Editing a minibinder against a Bacteroidales nucleotidyltransferase

The target is a nucleotidyltransferase from Bacteroidales: MKLIELNLQRILDLCRKHKVKTLSVFGSILTDRFNDQSDVDLLVDFEPIDHDTFDYVGNYFDLKDSLEQLFNRKVDLIEYGKNLNPIFKALVDKKKQLIYG

The starting minibinder is: QPHKKTKEQRRVLAFGLRALGYSDHEIIRMIVLAEDADSREARAIRAFFKDLGVEEEPIFLALQ

The predicted pose of the binder on its target:
């Protein structure tokens, strides 16, 4: 995971700025198939917030855009939690790796 | 990325969808699907709705 290691401090700063509770990587970044053309697949869970007073949608997309700029590639930022498809959740839970939180 | 929306476009969509009663989680999913229907995010979202038997077409109409 050289891409994560090279950018770790900036990733941690973005997580704090955007009220992230946990951030994990999954997918090809954990394999030898990962390369300069690969997307970065992330699972995010945000700190509890009041959706009436905090712009949750804006915060999500601002984080996604910032990570895409940081990694200079597409980021798939998937919300991790109760509304995640159970089959997909079971698959990523076996192979995900926590990087913040 | 041909359908990626600007920050302002997302804000206007989110305001309208929220007025229609959608949750912020639903709004994120709808915007992701509109921006990149072939992403891993979009595939996960479609799989979730398919398992529940919820049709996506009304969501696309609301985004037009």
């Amino acid at each position: 995971m050289k891409l994560i290691e090279l950018n770790l401090q900036r990733i941690l700063d973005l997580c704090r700025k955007h009220k992230v509770k946990t951030l994990s990587v999954f997918g090809s970044i954990l394999t030898d198939r990962f390369n300069d053309q690969s997307d970065v697949d992330l699972l995010v869970d945000f700190e509890p917030i009041d959706h009436d007073t905090f712009d949750y949608v804006g915060n999500y997309f601002d984080l996604k855009d910032s990570l895409e700029q940081l990694f200079n590639r597409k980021v798939d930022l998937i919300e991790y939690g109760k509304n995640l498809n159970p089959i997909f959740k079971a698959l990523v839970d076996k192979k995900k790796q926590l990087i913040y939180g | 990325q041909p359908h990626k929306k600007t920050k302002e476009q997302r804000r206007v969509l989110a305001f309208g969808l929220r007025a229609l009663g959608y949750s912020d989680h639903e709004i994120i999913r709808m915007i992701v699907l509109a921006e990149d229907a072939d992403s891993r995010e979009a595939r996960a979202i479609r799989a979730f709705f398919k398992d529940l038997g919820v049709e996506e077409e009304p969501i696309f109409l609301a985004l037009q």

The structures described here, and every judgment of whether an edit helps, hurts or leaves binding alone, are computed rather than measured.

The first candidate makes the edits I28F, E41Y and F48W in the starting binder. Here they lower predicted binding sharply. Originally, binder I28 in helix 2 sits among target Y56, V57, Y60 and F61, while binder E41 and F48 in helix 3 meet target I78 and N85, respectively. The variant cannot be placed reliably on the target, so no new contacts identify a culprit. The starting design remains the running best.

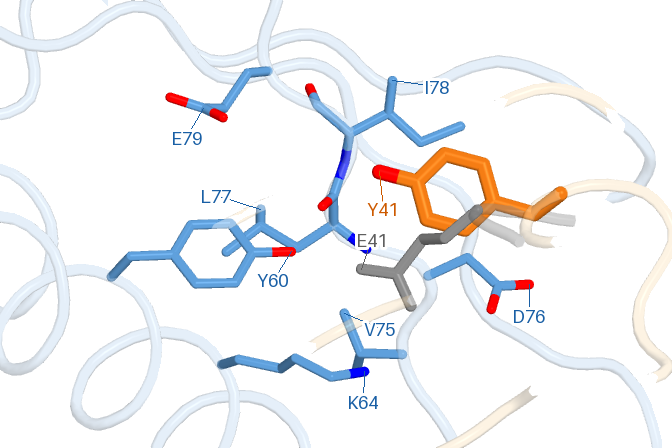
E41Y laid onto the earlier pose near target D76, I78 and E79, with the old side chain gray, the new one orange and target residues blue. Throughout, dashed lines are the polar contacts of just the one model drawn; only those that persist from model to model count as bonds in the text.

Next come S39T, R40S and E41Y in the binder: predicted to bind better than the running best. Binder R40 formed a salt bridge with target D41; the small serine instead hydrogen-bonds to target D41 and D76, adds a backbone bond to D76 and touches F26. Binder Y41 keeps the contact with target I78 and extends to N85 and F88, a surface suited to an aromatic ring. Binder T39, in the preceding loop, only grazes target D76. Elsewhere, binder H25 gains a hydrogen bond to target N83, and binder D38 a backbone bond to target K74. The credit cannot be divided, and all three edits carry forward.

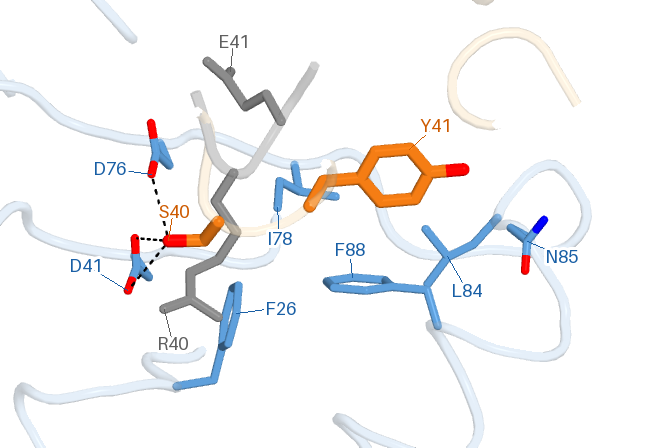
R40S and E41Y with target F26, D41, D76, I78, N85 and F88.

The A44L variant brings no predicted gain and no loss. Binder A44 in helix 3 already rests against target F88, and leucine, though larger, finds no further partner. Alanine stays.

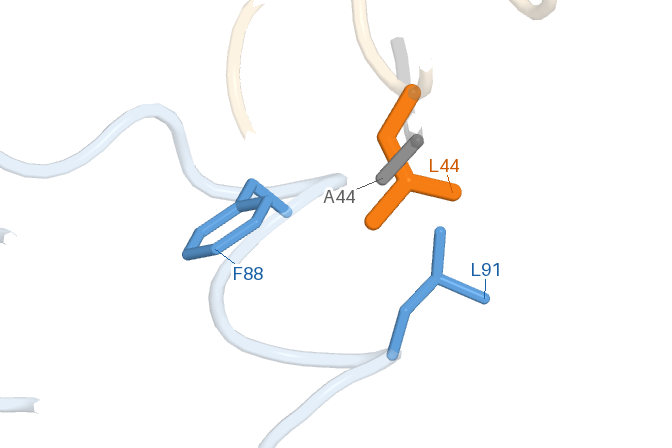
A44L beside target F88 and L91.

Predicted binding to the target after K7H is essentially unchanged. In binder helix 1, a salt bridge to target D62 becomes a hydrogen bond, suggesting that a polar partner suffices there. The running best keeps lysine.

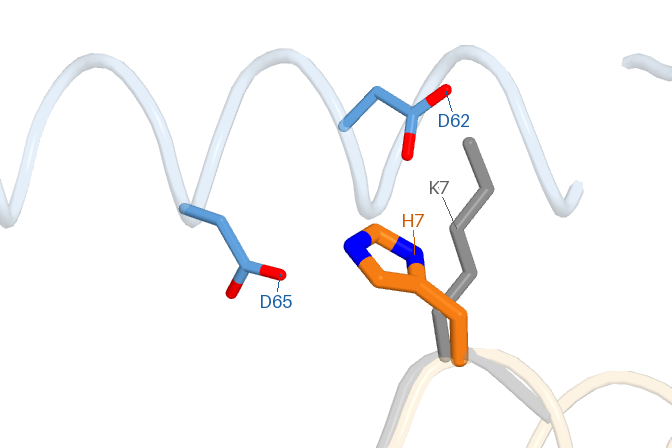
K7H with target D62 and D65.

Relative to the running best, H25W, S40Y and L61K together seem to strongly disfavor complex formation in the prediction. Binder H25 in helix 2 lay against target Y56 and hydrogen-bonded to E79 and N83; tryptophan merely touches N83. Binder Y40 still meets target F26 and D76 but loses serine's hydrogen bonds. Binder position 61 in helix 4 has no lasting contact either way. Trading polar bonds for bulk is a plausible cause, and the candidate is dropped.

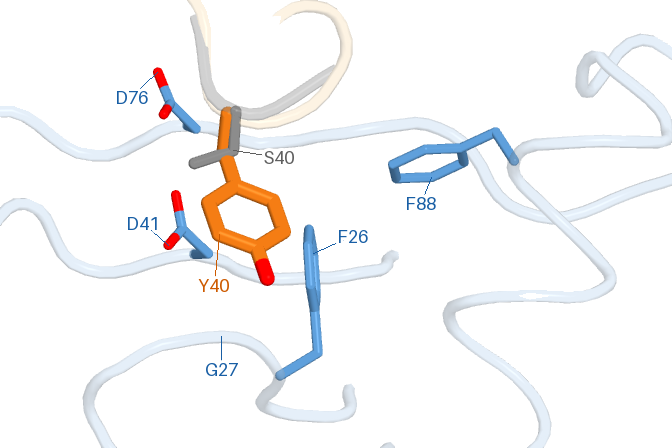
S40Y among target F26, D41, D76 and F88.

Here R10F, H25W and I31A lower predicted binding steeply, and none is kept. In the running best, binder R10 pairs with target D65, and binder R10 and I31 both lean on target F61. The edits remove that positive charge, shorten a hydrophobic side chain and again replace the hydrogen-bonding histidine. No dependable bound arrangement emerges, so their separate effects are unknown.

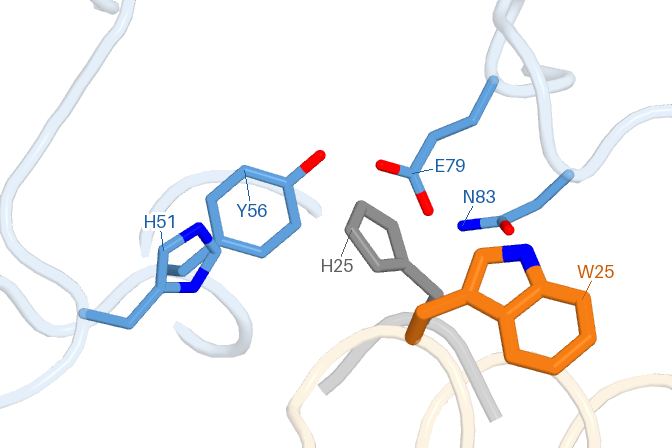
H25W with target H51, Y56, E79 and N83.

K50R in the binder is predicted to be on par with the running best. Neither side chain engages the target consistently from this spot in helix 3, and the charge is conserved. Lysine stays.

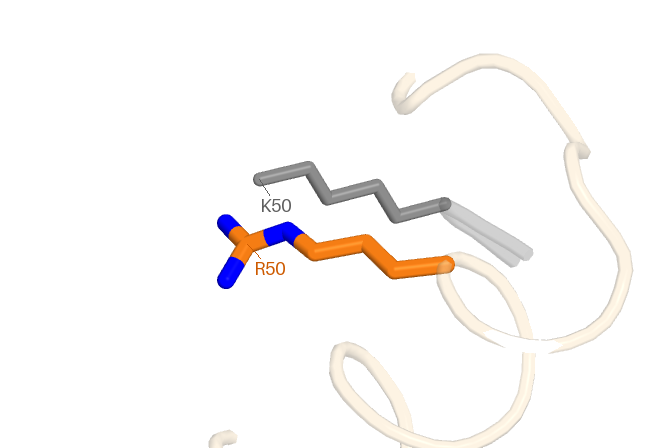
K50R, with no target residue near enough to draw.

The K7H, D24F and H25T variant is one to drop, with far worse predicted binding. K7H was neutral alone, which points toward the helix 2 edits. Binder F24 still covers target H51, Y56 and V57 but cannot make aspartate's hydrogen bond to H51. Binder T25 keeps a bond to target E79 while losing Y56 and N83, probably for lack of reach.

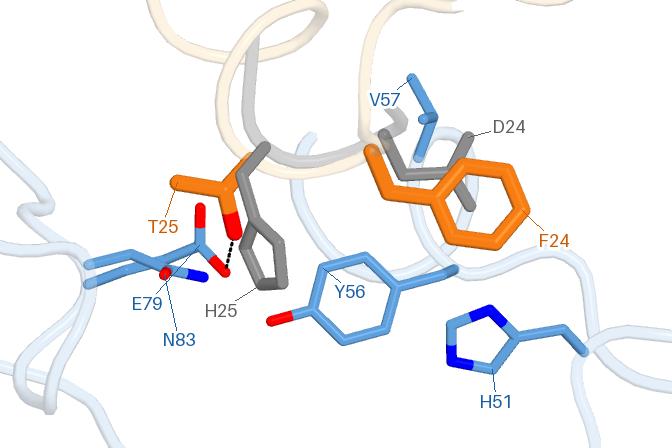
H25T and D24F with target H51, Y56, V57, E79 and N83.

Predicted binding to the target after E35A is greatly reduced, so glutamate stays. Binder E35 in helix 2 only brushes target F61, yet with alanine the binder shifts its seat. Binder K4 loses its salt bridges to target D65 and E68, and binder D24 no longer rests on target H51. New contacts, from binder A44 to target D76 and binder F48 to target F26 and V92, evidently do not compensate. The glutamate may help set the binder's orientation, though its own contact does not show how.

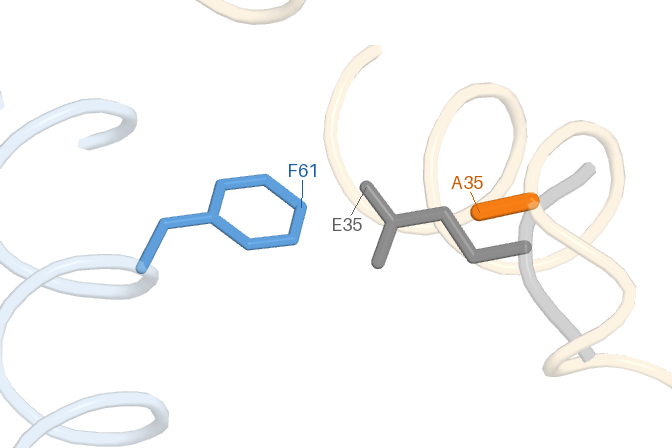
E35A near target F61.

Relative to the running best, E35T seems to disfavor the modelled complex and is set aside. Threonine also gives up the glancing contact with target F61, and binder K4 again loses target D65 and E68, while binder D36 stops leaning on target K74. The penalty is smaller than with alanine, but the repeated loss of those salt bridges supports an indirect role for the glutamate.

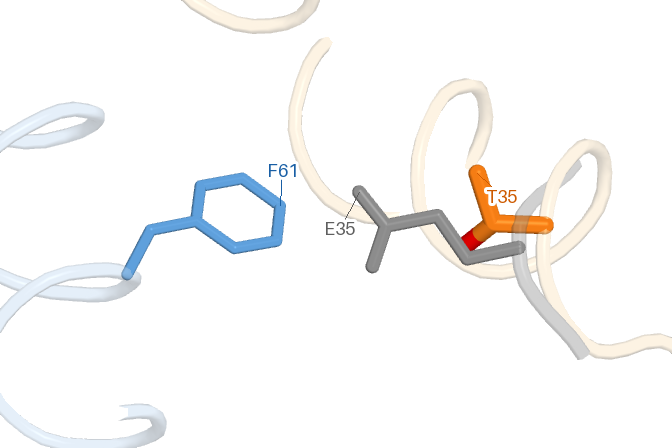
E35T near target F61.

Here D24I, H25L and Y41M lower predicted binding by a wide margin and are discarded. Binder I24 keeps aspartate's neighbors without the hydrogen bond to target H51. Binder L25 touches target E79 and N83 but bonds to neither and loses Y56, while binder M41 retains target I78 and F88 but not N85. No edit is isolated, though the start of helix 2 again appears to need polar groups as well as a good fit.

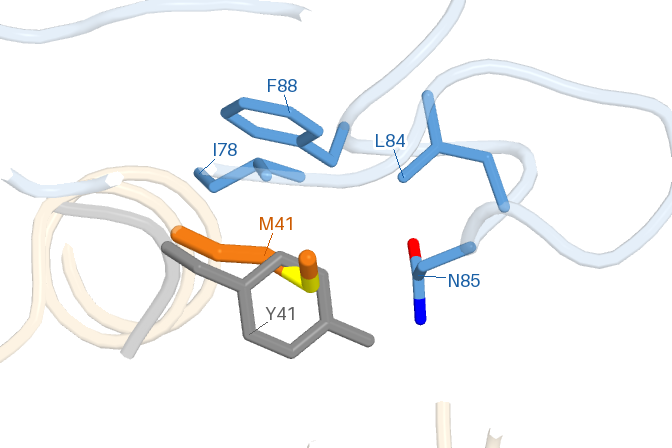
Y41M with target I78, L84, N85 and F88.

R10E in the binder: predicted to bind far more poorly than the running best. This helix 1 side chain still lies against target F61, but the salt bridge to target D65 is gone, and an acid now sits near an acid. Binder K7 picks up target D65 without rescuing the result, and binder D38 loses its backbone bond to target K74. Charge reversal is the likely cause, and arginine stays.

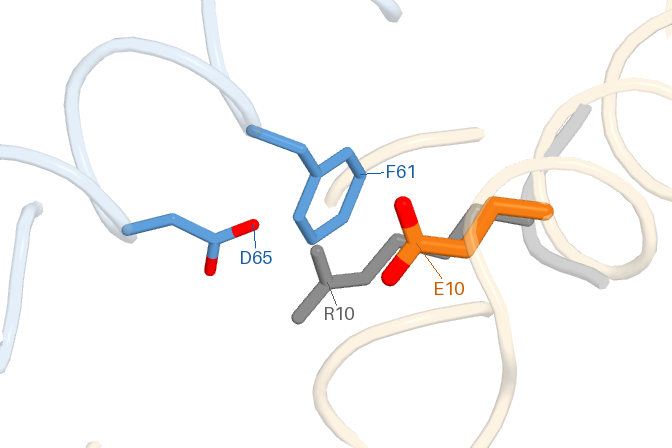
R10E with target F61 and D65.

The I28V variant shows neither gain nor loss in predicted binding. Valine keeps isoleucine's contacts with target Y56, V57 and Y60 and adds E79. Nearby, binder H25 gains a hydrogen bond to target Y56 but loses N83 and its close fit against E79, while binder R43 finds a salt bridge to target D39. These exchanges may roughly cancel, and isoleucine is retained.

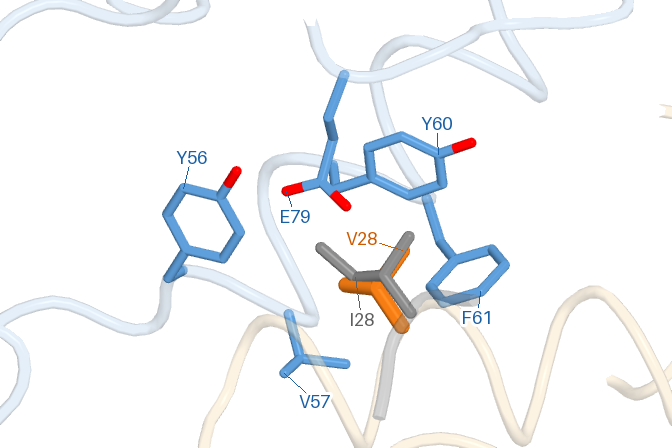
I28V among target Y56, V57, Y60, F61 and E79.

Computed binding to the target after A44V is about the same. Valine adds target L91 to alanine's contact with F88, and binder R43 again pairs with target D39. Those additions apparently amount to little, and the edit is not carried forward.

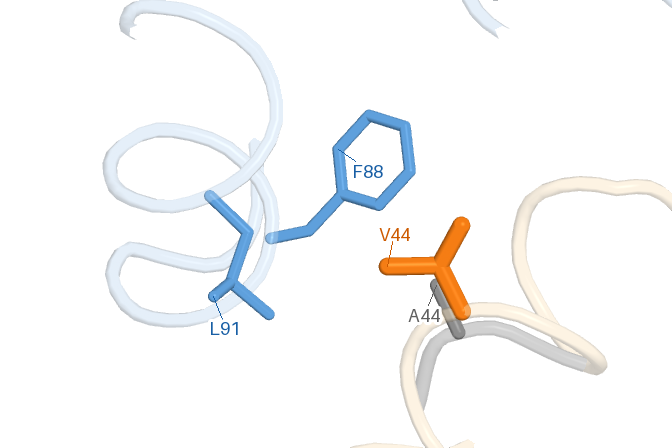
A44V beside target F88 and L91.

Relative to the running best, Y41W seems to leave predicted complex formation unaffected. Tryptophan holds target I78 and F88 while letting go of N85, which suggests that covering the hydrophobic residues is this position's main job. Tyrosine stays.

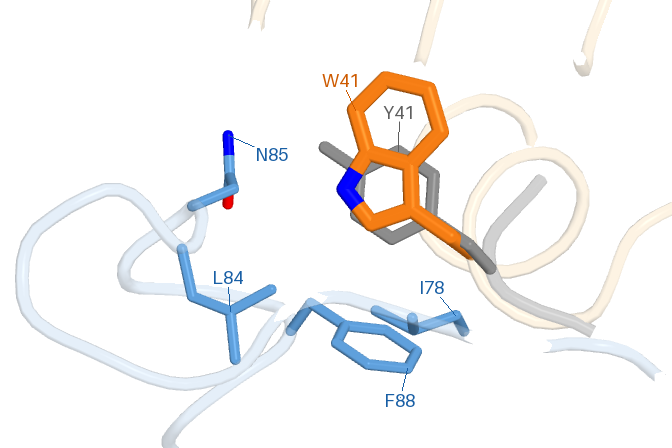
Y41W with target I78, L84, N85 and F88.

Here A44F raises predicted binding, giving a new running best. Where alanine reached only target F88, phenylalanine spans I87, F88 and L91, a hydrophobic patch on a target helix. Since leucine and valine were neutral, extra hydrophobicity alone seems insufficient. The broad ring probably succeeds by covering more of the patch, including target I87, which neither of them reached.

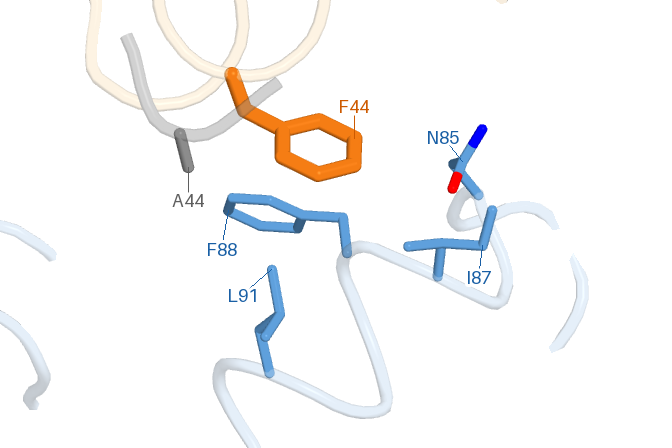
A44F with target N85, I87, F88 and L91.

K5Y, I28V and E57Q in the binder give a candidate predicted to bind more poorly than the running best, and it is dropped. Valine again adds target E79 to its neighbors, and binder H25 again bonds to target Y56. Binder loop positions 5 and 57 have no persistent target contact before or after. I28V was neutral on the previous running best, and the contacts do not explain this decline.

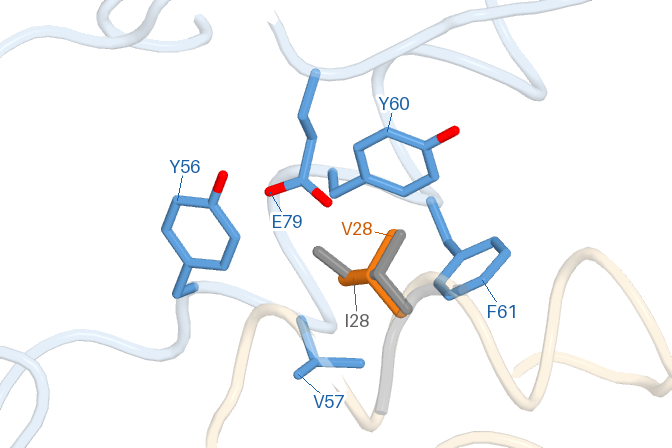
I28V with target Y56, V57, Y60, F61 and E79.

The F48E variant is predicted to bind the target worse and is not kept. Binder F48 in helix 3 rests on target I87, whereas glutamate finds no stable partner. A charged side chain is presumably a poor substitute for a ring beside this hydrophobic patch.

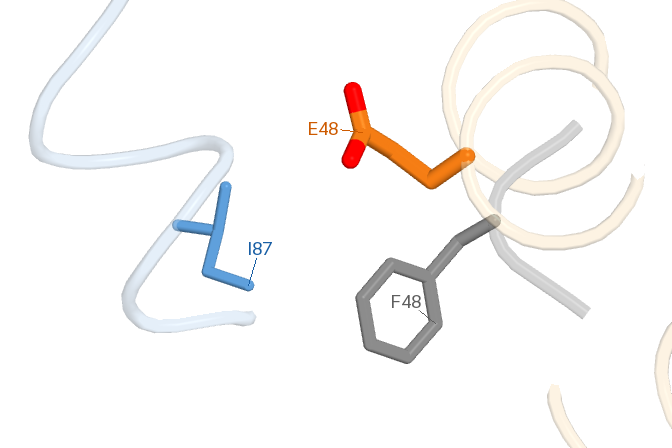
F48E near target I87.

Predicted binding to the target after S40I is roughly unchanged. Isoleucine gives up serine's side-chain hydrogen bonds but fits against target F26, D41 and D76 and preserves the backbone bond to D76. Binder R29 and Y41 gain bonds to the target backbone at N83 and N85, respectively. Meanwhile, binder F44 trades target L91 for N85, and binder D38 loses its bond to target K74. Serine's hydroxyl thus looks replaceable when other contacts compensate, though the running best keeps it.

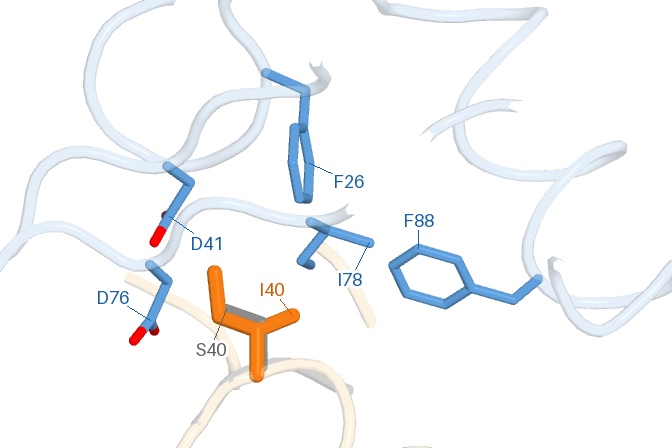
S40I among target F26, D41, D76, I78 and F88.

The best design overall carries S39T, R40S, E41Y and A44F, and is predicted to bind far better than the start, in a confidently modelled complex: QPHKKTKEQRRVLAFGLRALGYSDHEIIRMIVLAEDADTSYARFIRAFFKDLGVEEEPIFLALQ

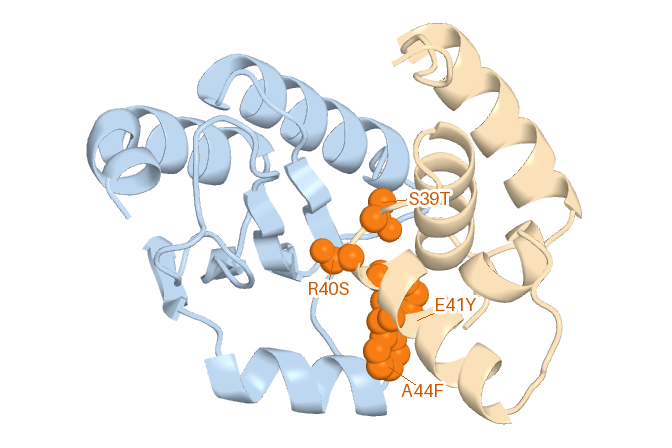
The whole final complex, with the target pale blue, the binder pale orange and side chains that differ from the start as orange spheres.

The predictions favor a binder that lays aromatic side chains from helix 3 across target I78, I87, F88 and L91. That means tyrosine or tryptophan at binder position 41 and phenylalanine at 44 and 48; smaller aliphatic residues at 44 offer nothing over alanine. Binder position 40 accepts serine or isoleucine, both of which keep a backbone bond to target D76.

Along binder helix 2, the favored design sets aliphatic residues at 27, 28, 31 and 32 against target Y56, V57, Y60 and F61, with binder D24 and H25 supplying hydrogen bonds to target H51, E79 and N83. The target's acidic D62, D65 and E68 are matched by binder K4, K7 and R10, with histidine an acceptable alternative at 7.

The predictions argue against an acid at binder position 10 or 48, and against replacing binder E35 with alanine or threonine, however marginal its contact looks. Every candidate that replaces binder D24 or H25 also fares far worse, although always alongside other edits, so the cautious choice is to keep both.